Side-chain substitutions in a nanobody designed against 6-carboxy-5,6,7,8-tetrahydropterin synthase

Target, bacterial 6-carboxy-5,6,7,8-tetrahydropterin synthase: MPYELKIETAFAAAHNLLNYCGQCENLHGHNWKIEIYVQGSELDKSGMLIDFKILKDHTNTILDVLDHTYLNELPIFTDKSPSSELIAEYIFIELEKMLSELPVQVKKIVAWESEKAAASFFR

Starting nanobody, numbered sequentially rather than by an antibody scheme: QVQLVESGGGLVQPGGRLRLSCAASGFTFIRSLMQWYRQSPGTERELVAAIIVYLGATDYGDSVKGRFTISRDNAKTTVYLEMNSLKPEDTATYYCSAKQRGKRYWGRGTQVTVSS

Backbone model:
Amino acid sequence: MPYELKIETAFAAAHNLLNYCGQCENLHGHNWKIEIYVQGSELDKSGMLIDFKILKDHTNTILDVLDHTYLNELPIFTDKSPSSELIAEYIFIELEKMLSELPVQVKKIVAWESEKAAASFFR
Amino acid sequence: QVQLVESGGGLVQPGGRLRLSCAASGFTFIRSLMQWYRQSPGTERELVAAIIVYLGATDYGDSVKGRFTISRDNAKTTVYLEMNSLKPEDTATYYCSAKQRGKRYWGRGTQVTVSS
Repeated sequence: MPYELKIETAFAAAHNLLNYCGQCENLHGHNWKIEIYVQGSELDKSGMLIDFKILKDHTNTILDVLDHTYLNELPIFTDKSPSSELIAEYIFIELEKMLSELPVQVKKIVAWESEKAAASFFR
Repeated sequence: QVQLVESGGGLVQPGGRLRLSCAASGFTFIRSLMQWYRQSPGTERELVAAIIVYLGATDYGDSVKGRFTISRDNAKTTVYLEMNSLKPEDTATYYCSAKQRGKRYWGRGTQVTVSS
């Protein structure tokens, strides 16, 4: 697919990792930087794969629920460890659903839990 | 300005049913976590049910699982709480809450009384 778009955004939240021994077993917070890659081969009549405003609006619908929360208490993470991996997967799956009517694909979601550590989800 | 207006409370016999509504305005409803809380005098507020509006994903407090159902109507920006098999222990003021990007808003509450 010849075209790829990238956006970056962020949210801050707290979490616990279930069944983990160490510092992450206790409540702590991160500022997650989120990178979103979408791809496709079909441009609209304005020459865009997707309008960045539309992509950002869908992304914000997902992230506004996560931002400034205790992730473990959200319905989507019931009985799950809301790790950076699961956060990336959640964003991927939900954005994929929101874009399903458009000729674009979510390529990859990258969730940076710090400046030097990230988890990705892709198909 | 954010508004959350609860309705549908009242007096009901044990085993009865009620449906609460929460009409929401003044924020982006689809991007919110909507919740029902309840509080009896002398107690802390207790989470009853939650829904992620855009997704429809729900969760419930242990004491109400299987008896209560939270739902929403995106067109009316309204959340509902269907309460079945009501018990005297369900007697409380029920509050609608909206949470978006760390800001939490509360309605004024509606009274539910379960008594013979």

All structures and binding outcomes here came from computation, and none was measured.

1. The first variant put Y54M into CDR2 of the starting nanobody, which served as the parent (the best design so far). Y54 lay against target T61, I62, V65, E94 and M98 and hydrogen-bonded to Y90. Computed binding went down, and the variant could not be placed reliably. In this parent, a flexible methionine may have braced the loop less well than a rigid ring.

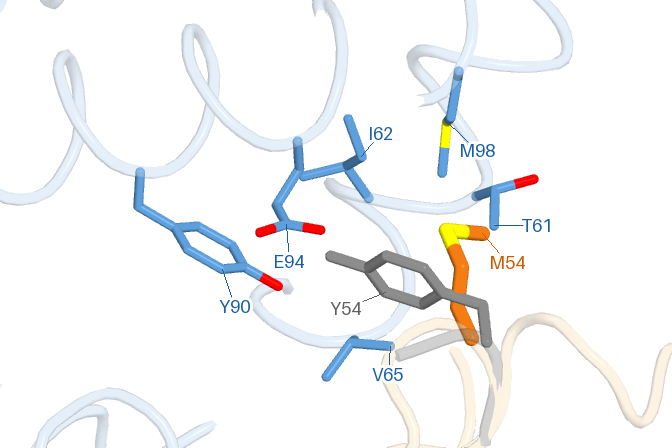
Y54M overlaid on the parent's pose near target T61, V65, Y90 and M98, with the old side chain gray, the new one orange and target residues blue. Throughout, dashed lines are the polar contacts of just the one model drawn; a bond that most other predictions lack is treated as absent in the text.

2. I52L+G102A changed two loops. CDR2's I52 contacted target V65, P75 and I76, while CDR3's G102 made a backbone-to-backbone hydrogen bond with target D67. The pair was inferior by the score and gave no dependable binding mode. Leucine's different branching might have fit the nonpolar patch poorly, but the two effects could not be separated.

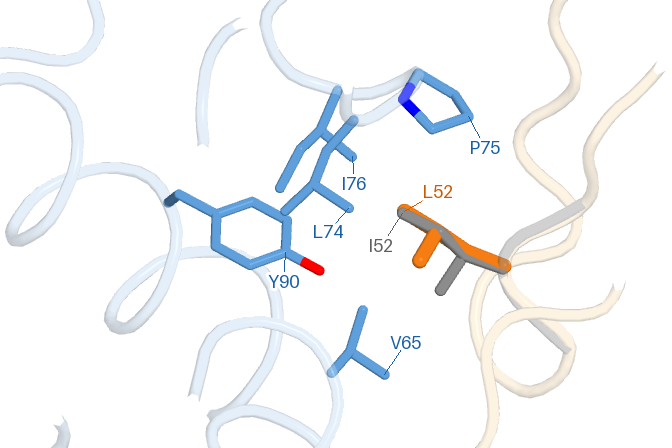
I52L overlaid on the parent's pose near target V65, P75 and I76.

3. G102P altered only the glycine whose backbone bonded to target D67. The calculation disfavored it, leaving the pose uncertain. Proline lacks an amide hydrogen and restricts the backbone, so it may have distorted CDR3.

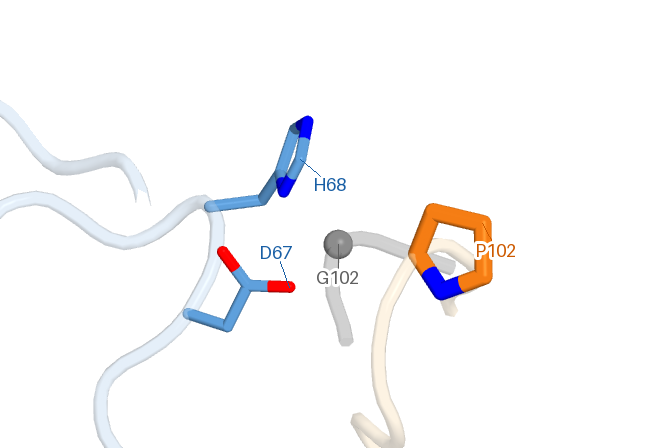
G102P overlaid on the parent's pose beside target D67 and H68.

4. D59Y replaced a CDR2 aspartate that rested on target P75 and hydrogen-bonded to T78. It was predicted to diminish binding, and no convincing complex emerged. Tyrosine was probably too long to reproduce that close polar contact.

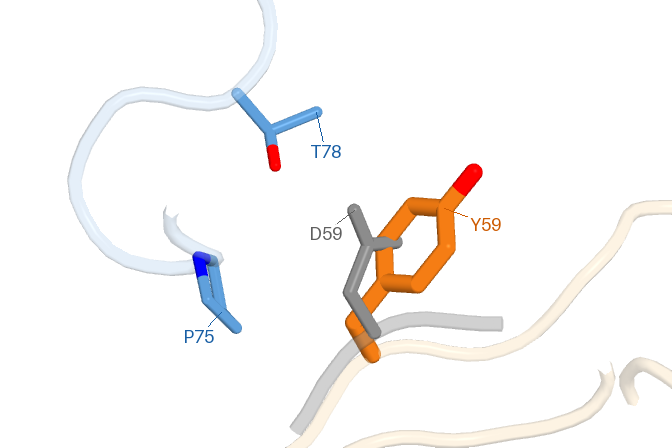
D59Y with target P75 and T78.

5. A57D put a charge on a CDR2 position that only grazed target P75 and I76. The variant was predicted to be damaging, with no trustworthy placement. A carboxylate beside those nonpolar residues may have lost water without gaining a partner.

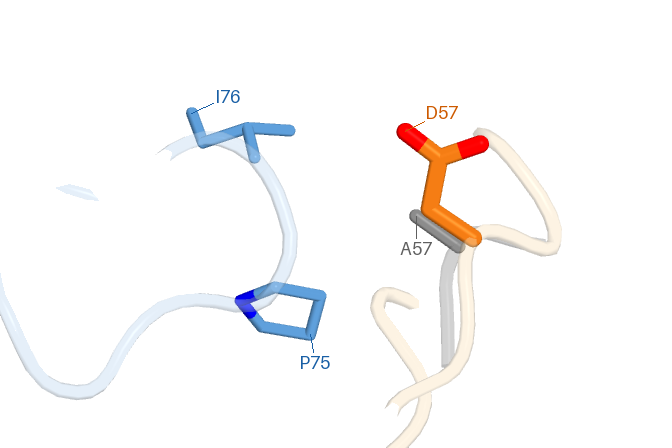
A57D with target P75 and I76.

6. R101L removed a CDR3 arginine that formed salt bridges with target D64 and D67, and also met D64 through packing and a backbone hydrogen bond. Computed binding fell and the docking became unreliable. Leucine cannot pair with carboxylates, which was the likely cost.

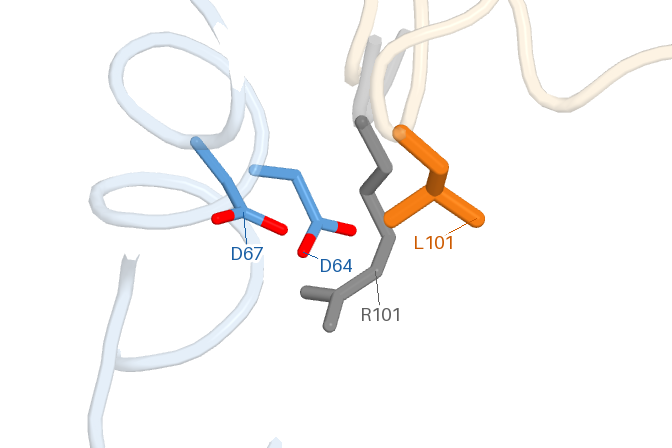
R101L with target D64 and D67.

7. Y54V put a small branched side chain in place of the ring that spanned target T61, I62, V65, Y90, E94 and M98. It scored as inferior to the parent, without a settled pose. With the rest of CDR2 unchanged, valine apparently could not make up for the lost coverage.

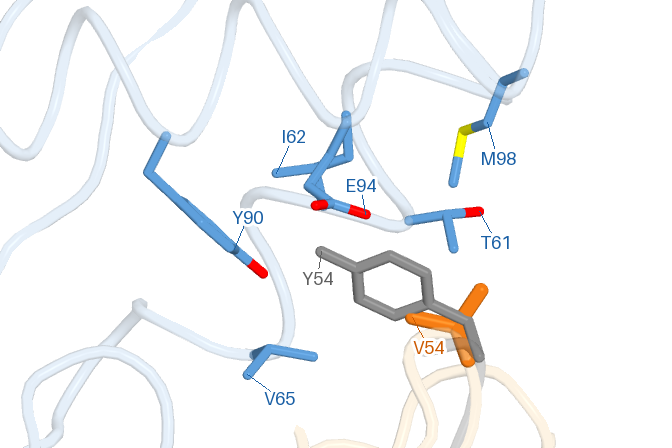
Y54V with target T61, I62, V65, Y90, E94 and M98.

8. Y54L offered a larger aliphatic residue for the same tyrosine site, between target T61 and M98. This was disfavored by the calculation, and its orientation on the target was unresolved. Hydrophobicity alone did not seem to replace the ring in this parent.

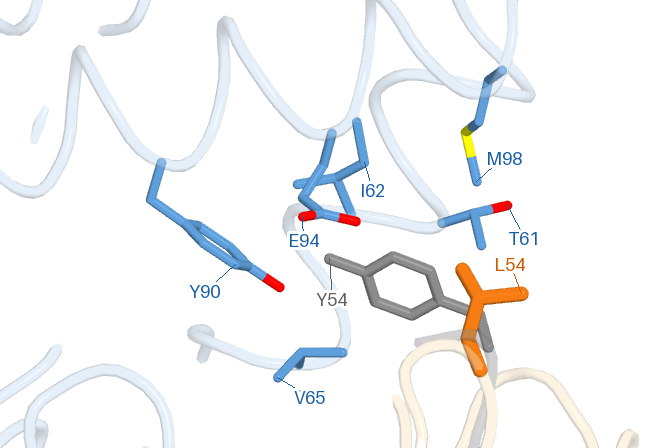
Y54L with target T61, I62, V65, Y90, E94 and M98.

9. R31L changed the CDR1 arginine that formed salt bridges with target D57 and D64, lay along N60, T61 and D64, and hydrogen-bonded to T61. Predicted binding dropped, with no credible pose to inspect. The acidic face of that helix probably needed a positive partner.

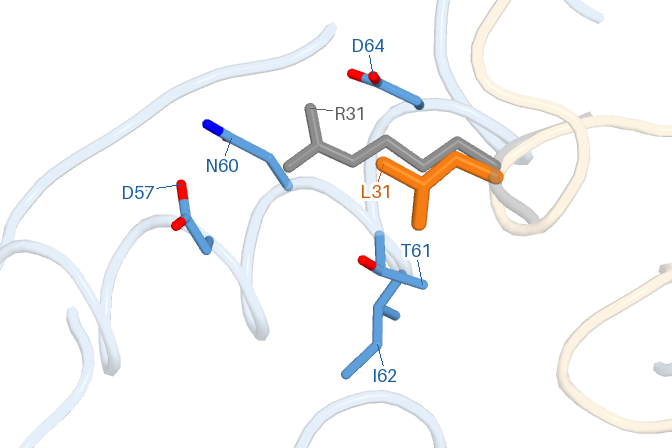
R31L overlaid on the parent's pose near target D57, N60, T61 and D64.

10. K99T+R101N removed two positive charges from CDR3. K99 only brushed target H68 and T69, whereas R101 paired with D64 and D67. The combination was predicted to be damaging, and the complex was poorly defined. Losing the salt bridges would fit the R101L result, though K99T may have contributed.

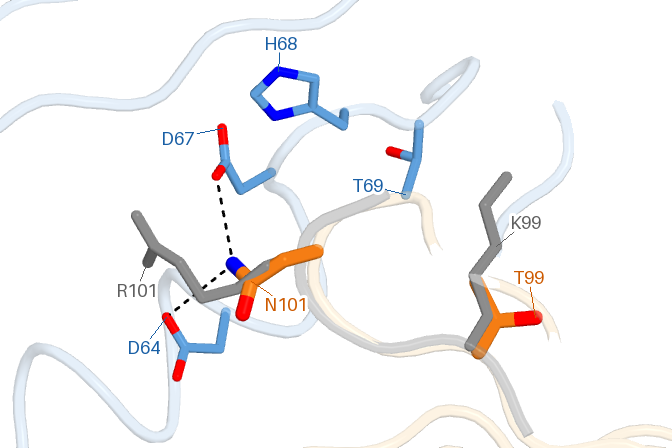
K99T+R101N with target D64, D67, H68 and T69.

11. L33A shortened a CDR1 leucine in marginal contact with target L74 and P75. It was inferior by the score and yielded no firm pose. Such light contacts did not explain the result, although the leucine may have supported neighboring nanobody loops.

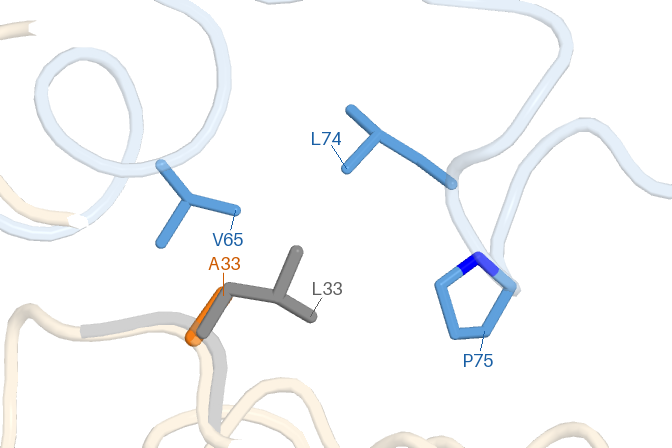
L33A overlaid on the parent's pose near target V65, L74 and P75.

12. G102R added a long basic side chain where glycine had bonded to target D67 through its backbone. It was predicted to boost binding and became the parent. R102 packed against target H68 and hydrogen-bonded to it, while nanobody K99 gained a bond to the H68 backbone and contact with T69. The glycine's backbone bond disappeared, as did the bond from nanobody R31 to target T61. Closer engagement of the H68 loop probably outweighed those losses.

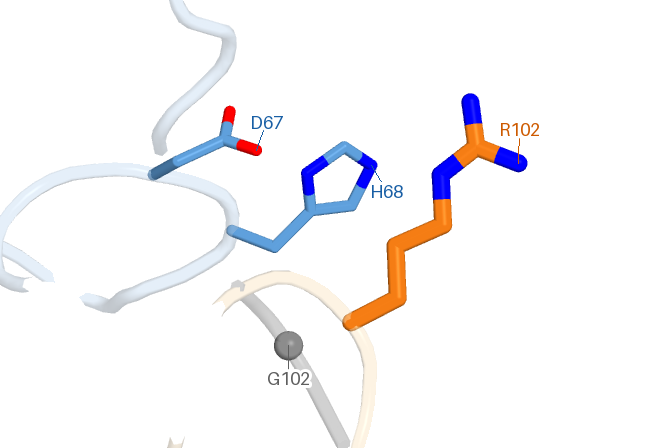
G102R with target D67 and H68.

13. Y54F removed the hydroxyl that bonded to target Y90, keeping the ring that lay on T61, I62, V65 and M98. It was predicted to be tolerated, scoring about level with the parent, and was not kept. Phenylalanine preserved the packing, suggesting that the hydrogen bond added little.

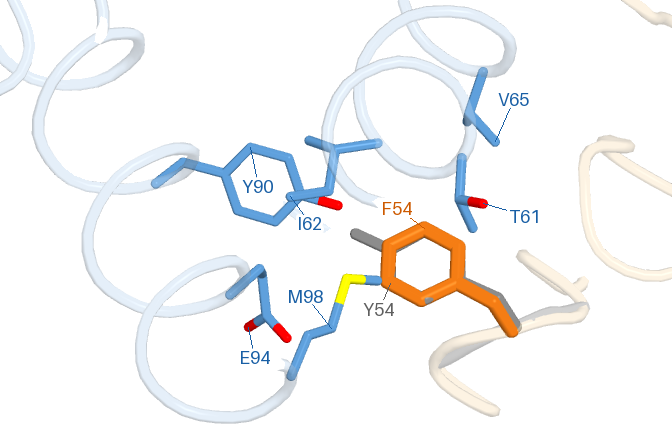
Y54F with target T61, I62, V65, Y90, E94 and M98.

14. R102Y exchanged the arginine that packed on and hydrogen-bonded to target H68. Computed binding was essentially unchanged, so R102 stayed. Tyrosine still leaned on H68 without the bond, and nanobody R31 regained its bond to target T61. Positive charge thus seemed unnecessary at position 102.

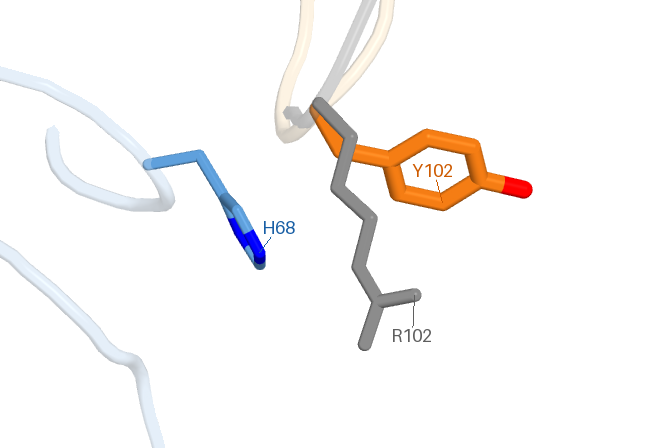
R102Y with target H68.

15. L55A trimmed a CDR2 leucine that, in this parent, made only glancing contact with target I76, Y90 and E94. Computed binding went up sharply, and the variant became the parent. Alanine merely skimmed E94, so new contacts did not account for the gain. Perhaps leucine had crowded the loop or held an unrewarded greasy group beside the glutamate.

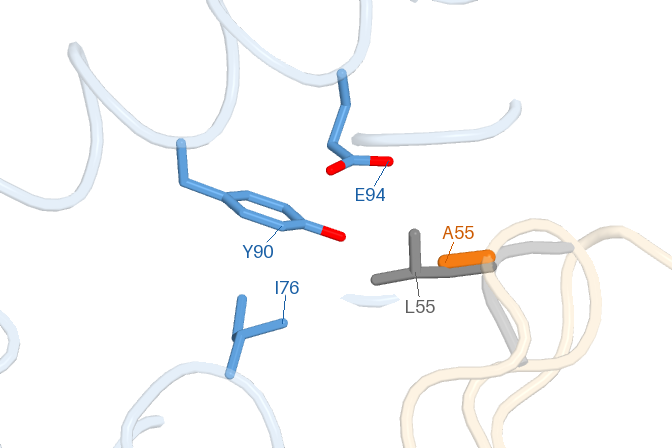
L55A with target I76, Y90 and E94.

16. Y54E+R101S replaced both the nanobody ring on target T61, I62, V65, Y90, E94 and M98 and the arginine paired with D64 and D67. The calculation strongly disfavored it and found no reliable arrangement. Glutamate would bring negative charge to a largely nonpolar patch near E94, and serine cannot form salt bridges. Either or both could have been responsible.

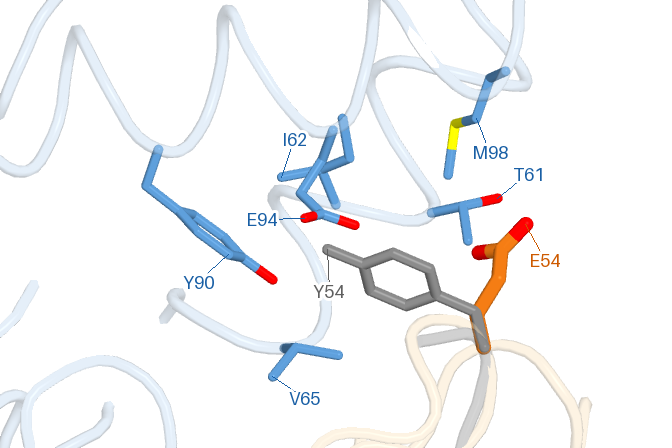
Y54E overlaid on the parent's pose near target T61, V65, Y90, E94 and M98.

17. R31K kept the charge of the arginine that paired with target D57 and D64 and packed along N60, T61 and D64. It was predicted to diminish binding. Lysine retained the D57 salt bridge and T61 contact but lost N60 and D64. Arginine's broad guanidinium group seemed better able to span the two aspartates.

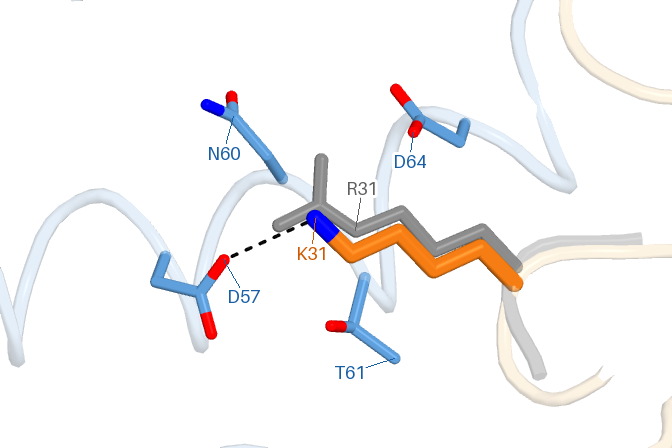
R31K with target D57, N60, T61 and D64.

18. Y54V+R102G shrank two nanobody residues: the tyrosine covering target T61, I62, V65, Y90, E94 and M98, and the arginine on H68. The pair was superior by the score and became the parent. V54 packed only on T61, and G102 hardly reached D67 and H68. Nanobody K99 lost its hold on target H68 and T69, and R101 its packing on D67. Meanwhile, nanobody I30, L33 and A55 settled onto target T61, P75 and Y90, respectively, suggesting that the binder had reseated. Neither substitution could be credited alone. However, this sequence differed from variant 7 only by L55A, so alanine at 55 appeared to be what made valine workable.

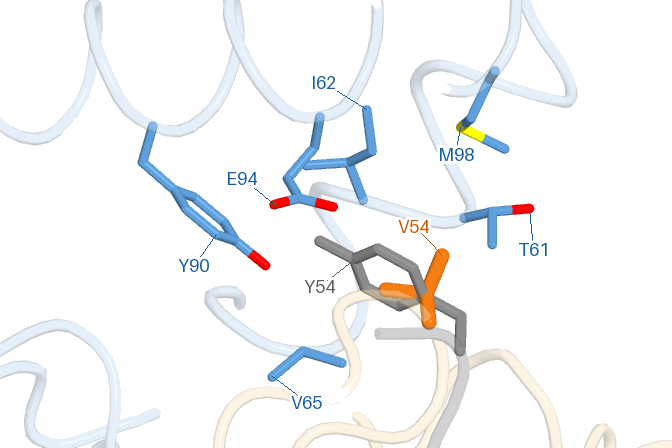
Y54V with target T61, I62, V65, Y90, E94 and M98.

19. A55N placed an amide where the nanobody's alanine packed on target Y90 and E94. The score hardly moved, and A55 was retained. Asparagine hydrogen-bonded to both residues and still packed on E94, but the cost of shedding water may have offset those bonds.

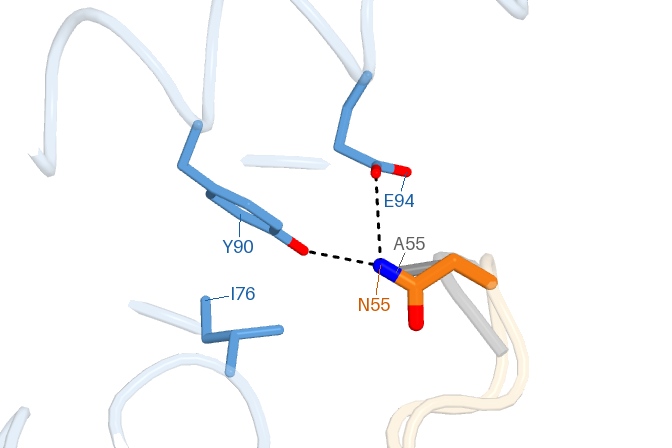
A55N with target I76, Y90 and E94.

The best design overall was variant 18, which carried Y54V+L55A relative to the start, with position 102 back to glycine. It was far superior to the starting nanobody by the score, and its interface was modelled with confidence.

Final nanobody: QVQLVESGGGLVQPGGRLRLSCAASGFTFIRSLMQWYRQSPGTERELVAAIIVVAGATDYGDSVKGRFTISRDNAKTTVYLEMNSLKPEDTATYYCSAKQRGKRYWGRGTQVTVSS

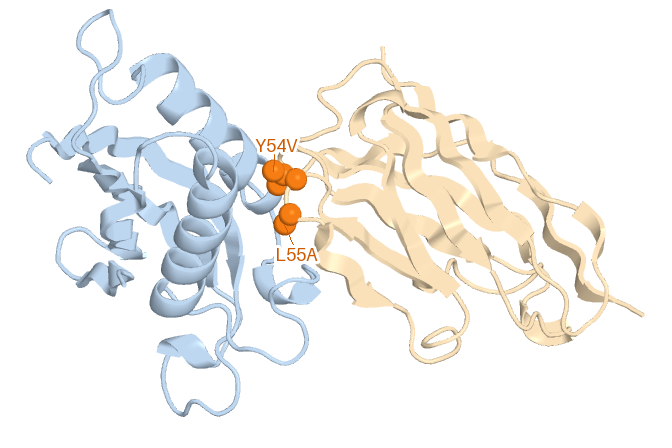
The final complex, with the target pale blue, the nanobody pale orange and side chains that differ from the start as orange spheres.

Against this target, the predictions favored arginines facing the acidic residues. In the final model, nanobody R31 paired with target D57 and D64, while R101 packed on D64 and paired with D67. Even lysine fell short at 31, and every variant that removed R101 was disfavored.

The target's nonpolar patch at V65, P75 and I76 was covered by nanobody I52, with L33 and A50 also on P75 and D59 hydrogen-bonded to neighboring T78. The calculations favored keeping leucine at 33 and aspartate at 59, and keeping negative charge away from nanobody position 57.

Near target Y90 and E94, they preferred a compact residue at 55, with alanine well ahead of leucine and asparagine comparable to alanine. Position 54 depended on its surroundings: only aromatic rings held up beside L55, whereas valine served with A55 and G102. Position 102 accommodated glycine, arginine or tyrosine in the backgrounds tried, but by these predictions proline was one to avoid.